# Mutating an antibody Fv against a DUF2147 domain-containing protein

The starting design was an antibody Fv modelled against a bacterial DUF2147 domain-containing protein. All structures and outcomes here came from structure prediction, and no binding was measured.

Target sequence: MRKIGLAMLMVLTIATTCYAWDPTGMWGIEGRTDAKLKVNCLGNACSCSFQSAYGKFEATGYVKENKLLLVYNYLTKVSSNSYGFLVYERINDNRMVKKTLDPNGKVVGTDNWFRQ

Starting design: VH: EVQLVESGAEVKKPGASVKVSCKASGYNFEKYLIHWVRQAPGQRLEWMGWILPVNGNTKYSQKFQDRVTITRDTSASTAYMELSSLRSEDTAIYYCARGNRVIHLAYFPPSTDTFDYWGQGTLVTVSS VL: QSALTQPASVSGSPGQSITISCTGTSSDVGRRDSVSWFQQHPGKAPKLMLYDVSKRPSGVSSRFSGSKSGNTASLTISGLQAEDEADYYCSSEDSDARYVFGGGTKLTVL

Predicted structure:
């Protein structure tokens, strides 16, 4: 017969694995005071606005597990690569790493973000 | 080949304004910063500001921000620097220079921009 | 506002090595690998010699090298030659996407 203590341990283990990452808030890049990202998530659906000295853009997407997956589109298209993907990966609640991807999925660059 | 060609020398009186042009060729004008840098006779280089031609966004030196306006005409691949309320100490050579990086609005690389190609310089003389 | 400090002048003999310092703050030189060096001969536009602290553009001699420690960057010219006589400027980007030059260093080759 299984003990009551074992069943309680299983329930507690399941409860602790249900936490979802919520990246809602304000984020900056290390070493740049002009760069800011505002994230607003309703459940797993997110909208983001970004601004820097170079310009502004909007992005939308989803949180899945430890990743914030976004699609961006430049308002000022010049050539190819006017749109692409952003993948933010959680390091902890206050830090994340971004990969910027072009429309073909090629990594354009990586940078480190911190919660402000 | 990348080339930046500036407008000709100018003579101005105190209180006037000057507008220097910088015509770019040999690369995608919209994707690189254009910086403006001046040098008074026998003096150091002074950074004045930059423009990102794709959207017209600018950043100015704190020293010049009240008097300088940087603009561009993307159809002419030309940047402009206008300095107002001229004084005798504004007598200098004014350079445009290209940033060495393609600017991507969604990506911030760990390295920074610099000035790899320079115009020939425009002498602006301010005298009564 | 950040300012970059260079010695006003340095001198050396042909074949020697010399070093030019460039001191800023934690918000510019100390922030990232953002230091560039420019050579300027009289009557000429500046020429980029080094960027990202130590990277050489194509066509720049390997006699030119760069380093940084804390808030101070250094340009080293080895095997000094007469044509190295020029003014040398450092520059850096600050945390607000502005740029600043050093005061310049006159290199004399004796």
């Amino acid at each position: 017969m299984r003990k009551i203590g074992l069943a309680m341990l299983m329930v507690l283990t399941i409860a602790t694995t249900c936490y979802a990452w919520d990246p809602t808030g304000m984020w900056g890049i290390e070493g740049r005071t002009d760069a800011k990202l505002k994230v607003n998530c309703l459940g797993n659906a997110c909208s983001c606005s970004f601004q820097s000295a170079y310009g502004k853009f909007e992005a939308t997407g989803y949180v899945k597990e430890n990743k914030l997956l976004l699609v961006y589109n430049y308002l000022t298209k010049v050539s190819s690569n006017s749109y692409g993907f952003l993948v933010y990966e959680r390091i902890n609640d206050n830090r994340m790493v971004k990969k910027t991807l072009d429309p073909n999925g090629k990594v354009v660059g990586t940078d480190n973000w911190f919660r402000q | 080949e990348v080339q930046l060609v500036e407008s000709g020398a100018e003579v101005k009186k105190p209180g006037a304004s000057v507008k220097v042009s910088c015509k770019a060729s040999g690369y995608n004008f919209e994707k690189y910063l254009i910086h403006w840098v001046r040098q008074a006779p026998g003096q150091r280089l002074e950074w004045m500001g930059w423009i990102l031609p794709v959207n017209g966004n600018t950043k100015y030196s704190q020293k010049f921000q009240d008097r300088v306006t940087i603009t561009r005409d993307t159809s002419a691949s030309t940047a402009y620097m206008e300095l107002s309320s001229l004084r005798s100490e504004d007598t200098a050579i004014y350079y445009c220079a290209r940033g060495n990086r393609v600017i991507h609005l969604a990506y911030f690389p760990p390295s920074t921009d610099t000035f790899d190609y320079w115009g020939q310089g425009t002498l602006v003389t301010v005298s009564s | 506002q950040s300012a970059l400090t260079q010695p006003a002048s340095v001198s050396g003999s042909p074949g020697q090595s010399i070093t030019i310092s460039c001191t800023g703050t934690s918000s510019d030189v100390g922030r990232r690998d953002s230091v560039s060096w420019f050579q300027q001969h009289p009557g000429k536009a500046p020429k980029l010699m080094l960027y990202d602290v130590s990277k050489r553009p194509s066509g720049v001699s390997s006699r030119f090298s760069g380093s940084k420690s804390g808030n101070t960057a250094s340009l080293t010219i080895s095997g000094l030659q007469a044509e190295d006589e020029a003014d040398y400027y450092c520059s850096s980007e600050d945390s607000d996407a502005r740029y600043v030059f050093g005061g310049g260093t006159k290199l004399t080759v004796l």

Numbering runs sequentially along each chain. Binder residues are marked heavy or light, and all others belong to the target.

Heavy L33, W50, L52, N57 and I103 gathered around target Y54. In CDR-H3, heavy L105, A106 and Y107 lay across the target's strands, while heavy F108 occupied a pocket lined by I29, R32, A35, F50, S52 and Y54. The light chain met the loop from E30 to T33, where light E93 formed a salt bridge with target R32.

## 1. Heavy N57D/light R32D

The heavy N57D/light R32D variant was predicted to be a far worse binder than the starting design, and was discarded. Heavy N57 had hydrogen-bonded to the backbone of target Y54, and light R32 to that of E30. New negative charge may have suited neither site, but the variant had no reliable pose from which to judge.

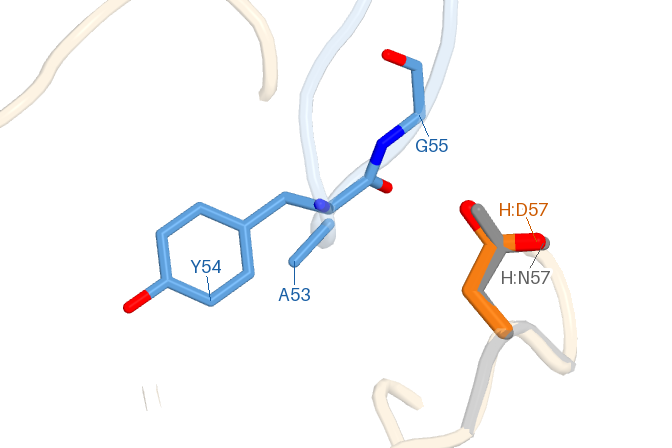
Heavy N57D, laid onto the earlier pose near target A53, Y54 and G55, with the old side chain gray, the new one orange and target residues blue. Only one of the repeated predictions is pictured each time, with dashes for its possible hydrogen bonds; the discussion ignores those that don't recur across predictions.

## 2. Heavy L52A/light R32G

Heavy L52A/light R32G left predicted binding about as it was and was not kept. The smaller residues gave up contact with target Y54 and the E30 backbone, respectively, while light E93 gained a hydrogen bond to Y54. Neither original side chain seemed essential here.

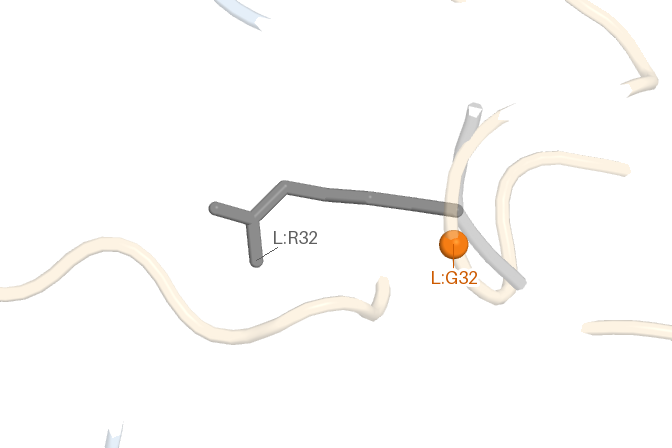
Light R32G, with the old binder laid onto the new pose and no target residue close enough to draw.

## 3. Heavy F108T/light D96E

For heavy F108T/light D96E, predicted binding moved in neither direction, and the starting design stood. Threonine retained only target R32 from the pocket that phenylalanine had filled, and light 96 stayed peripheral. The contacts did not explain why vacating the pocket cost so little.

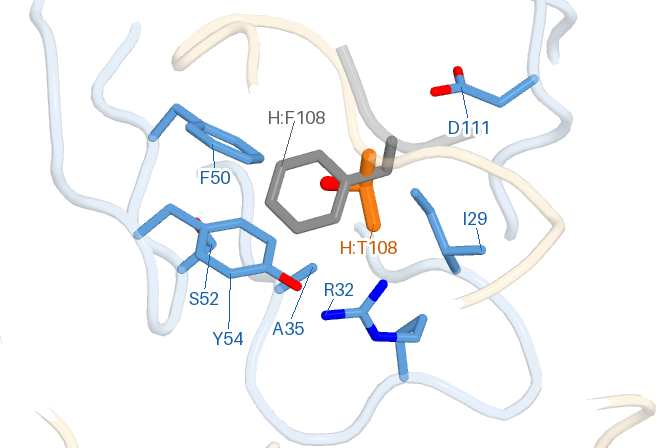
Heavy F108T among target I29, R32, A35, F50, S52 and Y54.

## 4. Heavy E30Q/light D96R

The heavy E30Q/light D96R variant was expected to bind about as well as the starting design, which was retained. Heavy 30 had no lasting target contact in either form, and light R96, like the aspartate, only grazed T33. Such marginal positions may explain the tolerance of altered charge.

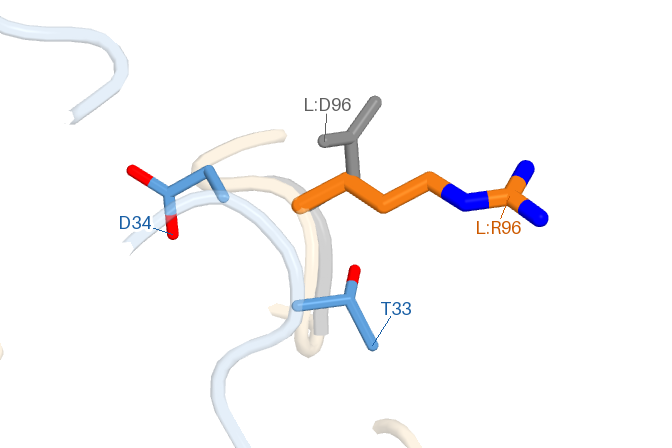
Light D96R beside target T33 and D34.

## 5. Heavy N28M/V54G

Heavy N28M/V54G strengthened predicted binding and became the best design so far. Heavy 28 stayed off the interface, and glycine at heavy 54 gave up the valine's contact with target V78. In CDR-H3, however, heavy L105 reached F57, heavy P109 reached D111 and heavy P110 reached Y54. Removing the valine may have let the Fv settle differently, though neither mutation was tested alone.

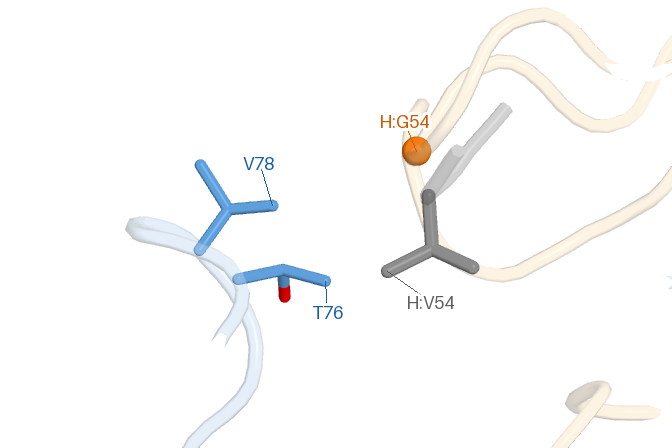
Heavy V54G near target T76 and V78.

## 6. Heavy F108Y/light R32G

With heavy F108Y/light R32G, predicted binding moved upward, and both mutations were carried forward. Tyrosine preserved the ring's pocket contacts and added hydrogen bonds to target R32 and D34, suggesting that a hydroxyl suited the polar rim. Light 32 made no stable contact before or after, and light E93 gained a hydrogen bond to Y54. The tyrosine offered the likelier explanation, but was not isolated.

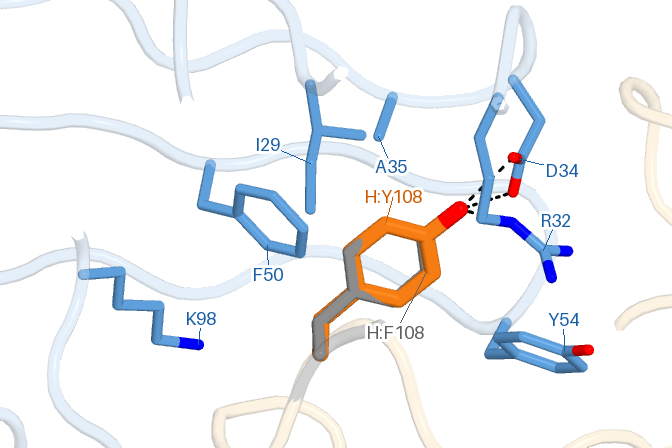
Heavy F108Y among target I29, R32, D34, A35, F50 and Y54.

## 7. Heavy Y108H/light D96L

The heavy Y108H/light D96L variant was predicted to bind far worse than the best design so far, and was dropped. Histidine stayed in the pocket and hydrogen-bonded to target S52, but lost the bonds to R32 and D34. Light 96 remained marginal, so the shorter ring's failure to reach the rim was the more plausible cause.

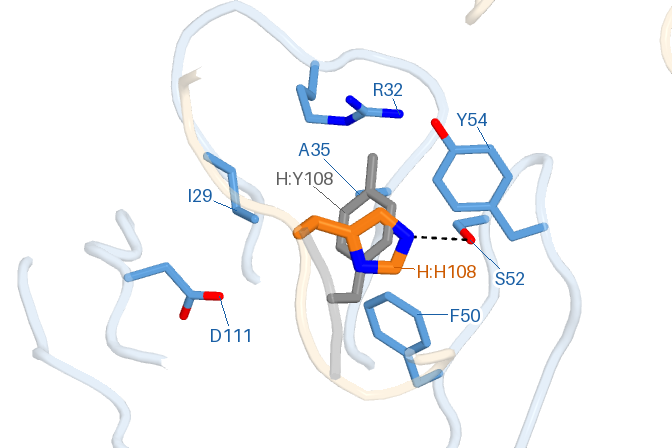
Heavy Y108H among target I29, R32, F50, S52 and Y54.

## 8. Heavy K31Q/R101T/light E93L

Heavy K31Q/R101T/light E93L strengthened predicted binding and became the best design so far. Heavy 31 went from resting against target S79 and S80 to brushing V78 and S80, while heavy 101 stayed out of contact. Leucine at light 93 gave up the salt bridge to R32 and the hydrogen bond to Y54. Elsewhere, heavy H104 met Y72 and light A97 met D34. These changes did not clearly explain the gain, but the salt bridge appeared dispensable.

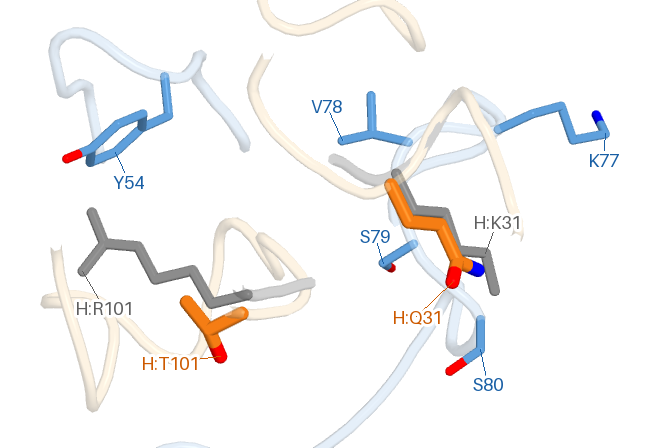
Heavy K31Q and R101T with target Y54, V78, S79 and S80.

## 9. Heavy Y108L/light A97K

For heavy Y108L/light A97K, predicted binding went steeply downward, and neither mutation was kept. Leucine touched only target I29 and D111, abandoning most of the pocket and the rim hydrogen bonds. Light K97 turned a simple contact with D34 into a salt bridge, which apparently could not compensate.

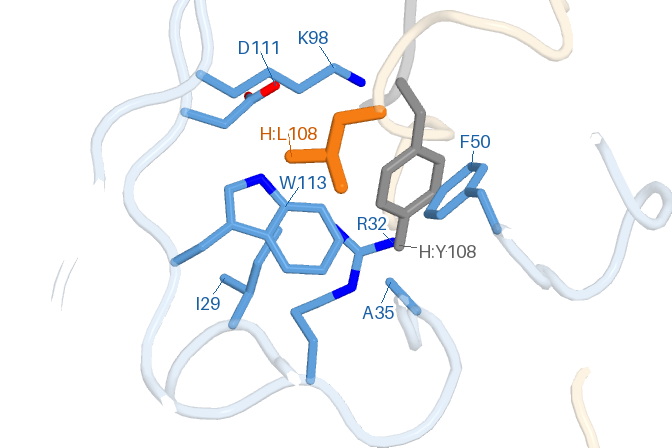
Heavy Y108L near target I29, R32, F50 and D111.

## 10. Heavy L52M/Y108R

The heavy L52M/Y108R variant was modelled as a far worse binder than the best design so far, and was set aside. Methionine only skimmed target Y54, where leucine had packed. Arginine left the pocket for G109, T110 and a salt bridge with D111, and the pose shifted. A long cation was probably ill suited to a hydrophobic pocket bordered by R32 and K98.

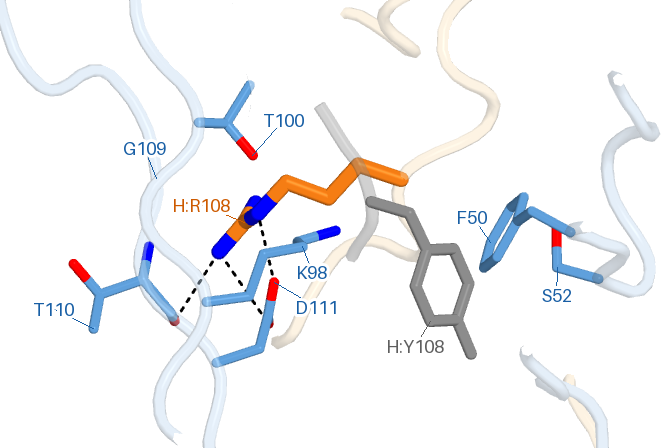
Heavy Y108R with target K98, G109, T110 and D111.

## 11. Heavy G54V/Y108F/P110D

Heavy G54V/Y108F/P110D greatly weakened predicted binding and was not adopted. Valine regained target V78, and phenylalanine filled the pocket without hydrogen-bonding to R32 or D34. Aspartate lost the proline's contact with Y54, while heavy L105 slipped off G55 and F57. The missing hydroxyl, a looser CDR-H3 or the restored valine could each have contributed.

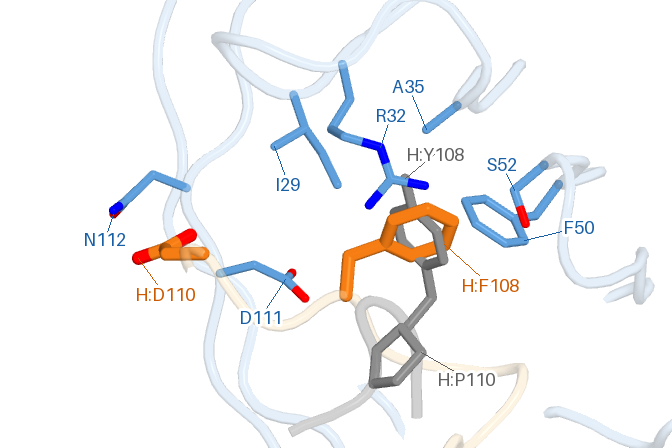
Heavy Y108F and P110D with target I29, R32, F50, S52 and D111.

## 12. Heavy N55S/P110T/light S95F

With heavy N55S/P110T/light S95F, predicted binding turned sharply downward, and the variant was discarded. Heavy S55 kept the hydrogen bond to the target Y54 backbone, and light F95 kept the backbone bonds to T33 while adding contact with G31. Heavy T110, however, left Y54, and heavy L105, Y108 and P109 each lost a contact. As in step 11, the rigid proline may have been needed to shape CDR-H3.

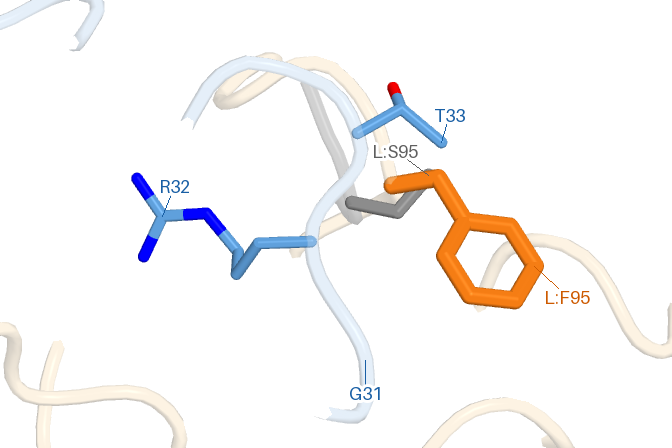
Light S95F beside target G31, R32 and T33.

## 13. Heavy W50M/L52I

The heavy W50M/L52I variant was predicted to bind far worse than the best design so far, yielded no dependable pose and was dropped. Both original residues had lain against target Y54, and the tryptophan also covered A53. Since alanine had been tolerated at heavy 52, suspicion fell on losing the broad indole ring, although isoleucine's branching might also have interfered.

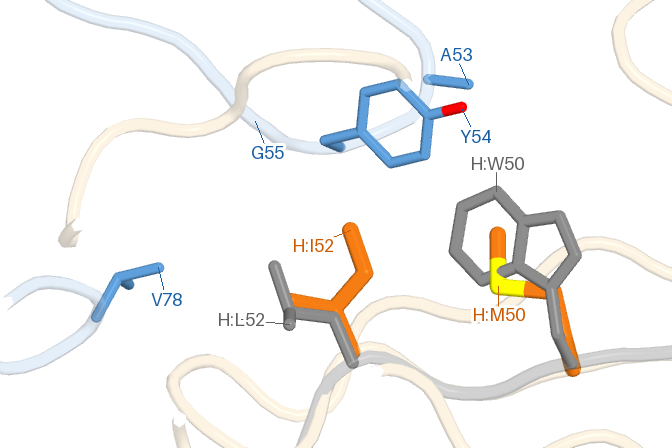
Heavy W50M and L52I, laid onto the earlier pose near target A53, Y54, G55 and V78.

## 14. Heavy N55K/I103P/Y108D

Heavy N55K/I103P/Y108D weakened predicted binding severely and was not kept. Lysine lost the hydrogen bond to the target Y54 backbone, and proline traded Y54 for V78. Aspartate made only glancing contact with R32 and K98, despite their opposite charge. Loosening the hold on Y54 and emptying the pocket probably both mattered.

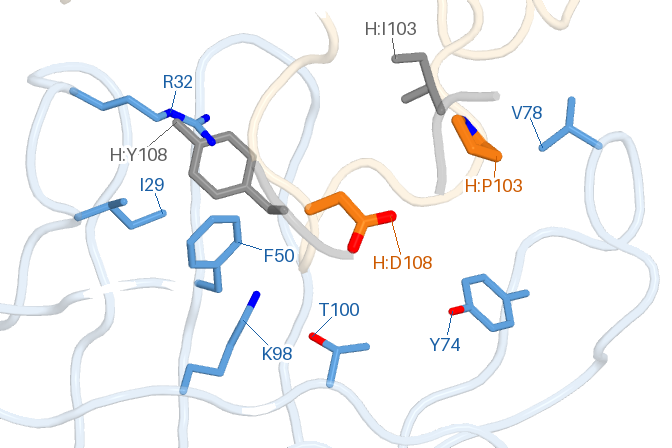
Heavy Y108D and I103P with target R32, F50, V78 and K98.

## 15. Heavy L105S/Y108W

For heavy L105S/Y108W, the predicted direction of binding was far downward, and the best design so far stood. Serine surrendered the leucine's contacts with target Y54, G55, F57 and Y74. The pose shifted, and tryptophan settled away from R32 and D34, among F50, F57, L86, K98 and W113. That hydrophobic patch apparently could not replace the original arrangement.

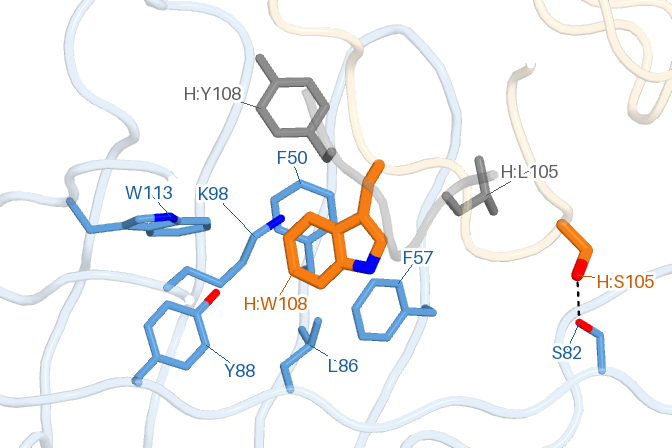
Heavy Y108W and L105S with target F50, F57, L86, K98 and W113.

## 16. Heavy I103V/L105F/Y108F

The heavy I103V/L105F/Y108F variant was expected to bind far worse than the best design so far, and was discarded. Valine still touched target Y54, but heavy F105 exchanged the leucine's packing for backbone hydrogen bonds to Y72 and Y74. Heavy F108 moved to the patch that tryptophan had occupied. Because both variants replaced heavy L105, that leucine may have helped hold the loop in register.

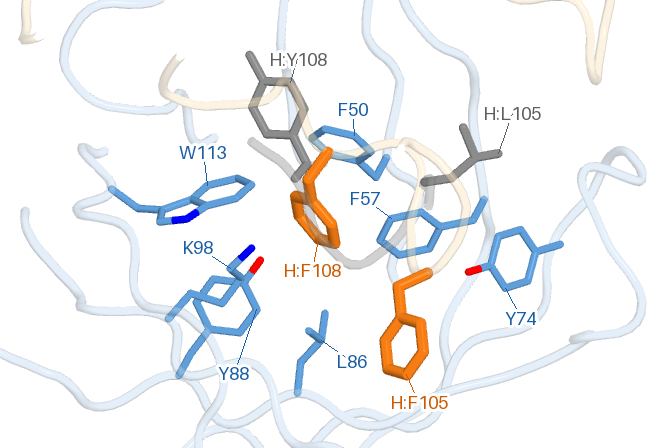
Heavy Y108F and L105F with target F50, F57, Y74, L86 and W113.

## The final design and what the target favors

The best design overall came from step 8 and carried heavy N28M/K31Q/V54G/R101T/F108Y and light R32G/E93L. It was predicted to bind far better than the starting design, with a confidently modelled interface.

Final design: VH: EVQLVESGAEVKKPGASVKVSCKASGYMFEQYLIHWVRQAPGQRLEWMGWILPGNGNTKYSQKFQDRVTITRDTSASTAYMELSSLRSEDTAIYYCARGNTVIHLAYYPPSTDTFDYWGQGTLVTVSS VL: QSALTQPASVSGSPGQSITISCTGTSSDVGRGDSVSWFQQHPGKAPKLMLYDVSKRPSGVSSRFSGSKSGNTASLTISGLQAEDEADYYCSSLDSDARYVFGGGTKLTVL

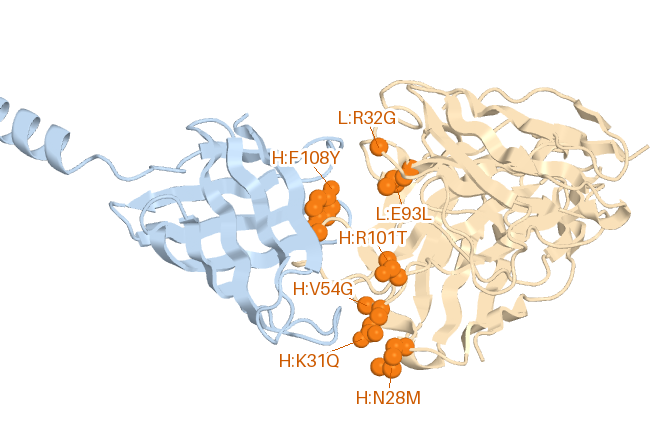
The final complex, with the target pale blue, the binder pale orange and side chains differing from the start shown as orange spheres.

The predictions favored enclosing target Y54 with the broad ring of heavy W50 and the nonpolar heavy L33, L52, I103, L105 and P110, while the neutral amides of heavy N55 and N57 bonded to the nearby backbone. In CDR-H3, they favored leucine at heavy 105 against F57 and Y74, proline at heavy 110, and tyrosine at heavy 108, whose ring filled the I29, A35 and F50 pocket and whose hydroxyl could reach R32 and D34. Threonine at heavy 108 had been tolerated in the starting design, but once tyrosine was present, every variant replacing it fared far worse. Glycine at heavy 54 accompanied a predicted gain, and light R31 and S95 held the G31 to T33 loop largely through backbone hydrogen bonds.

These preferences remained inferences, because no mutation was tested alone. The predictions argued against replacing heavy W50, L105 or P110, against the paired aspartates at heavy 57 and light 32, and against trading the tyrosine's fit for a salt bridge.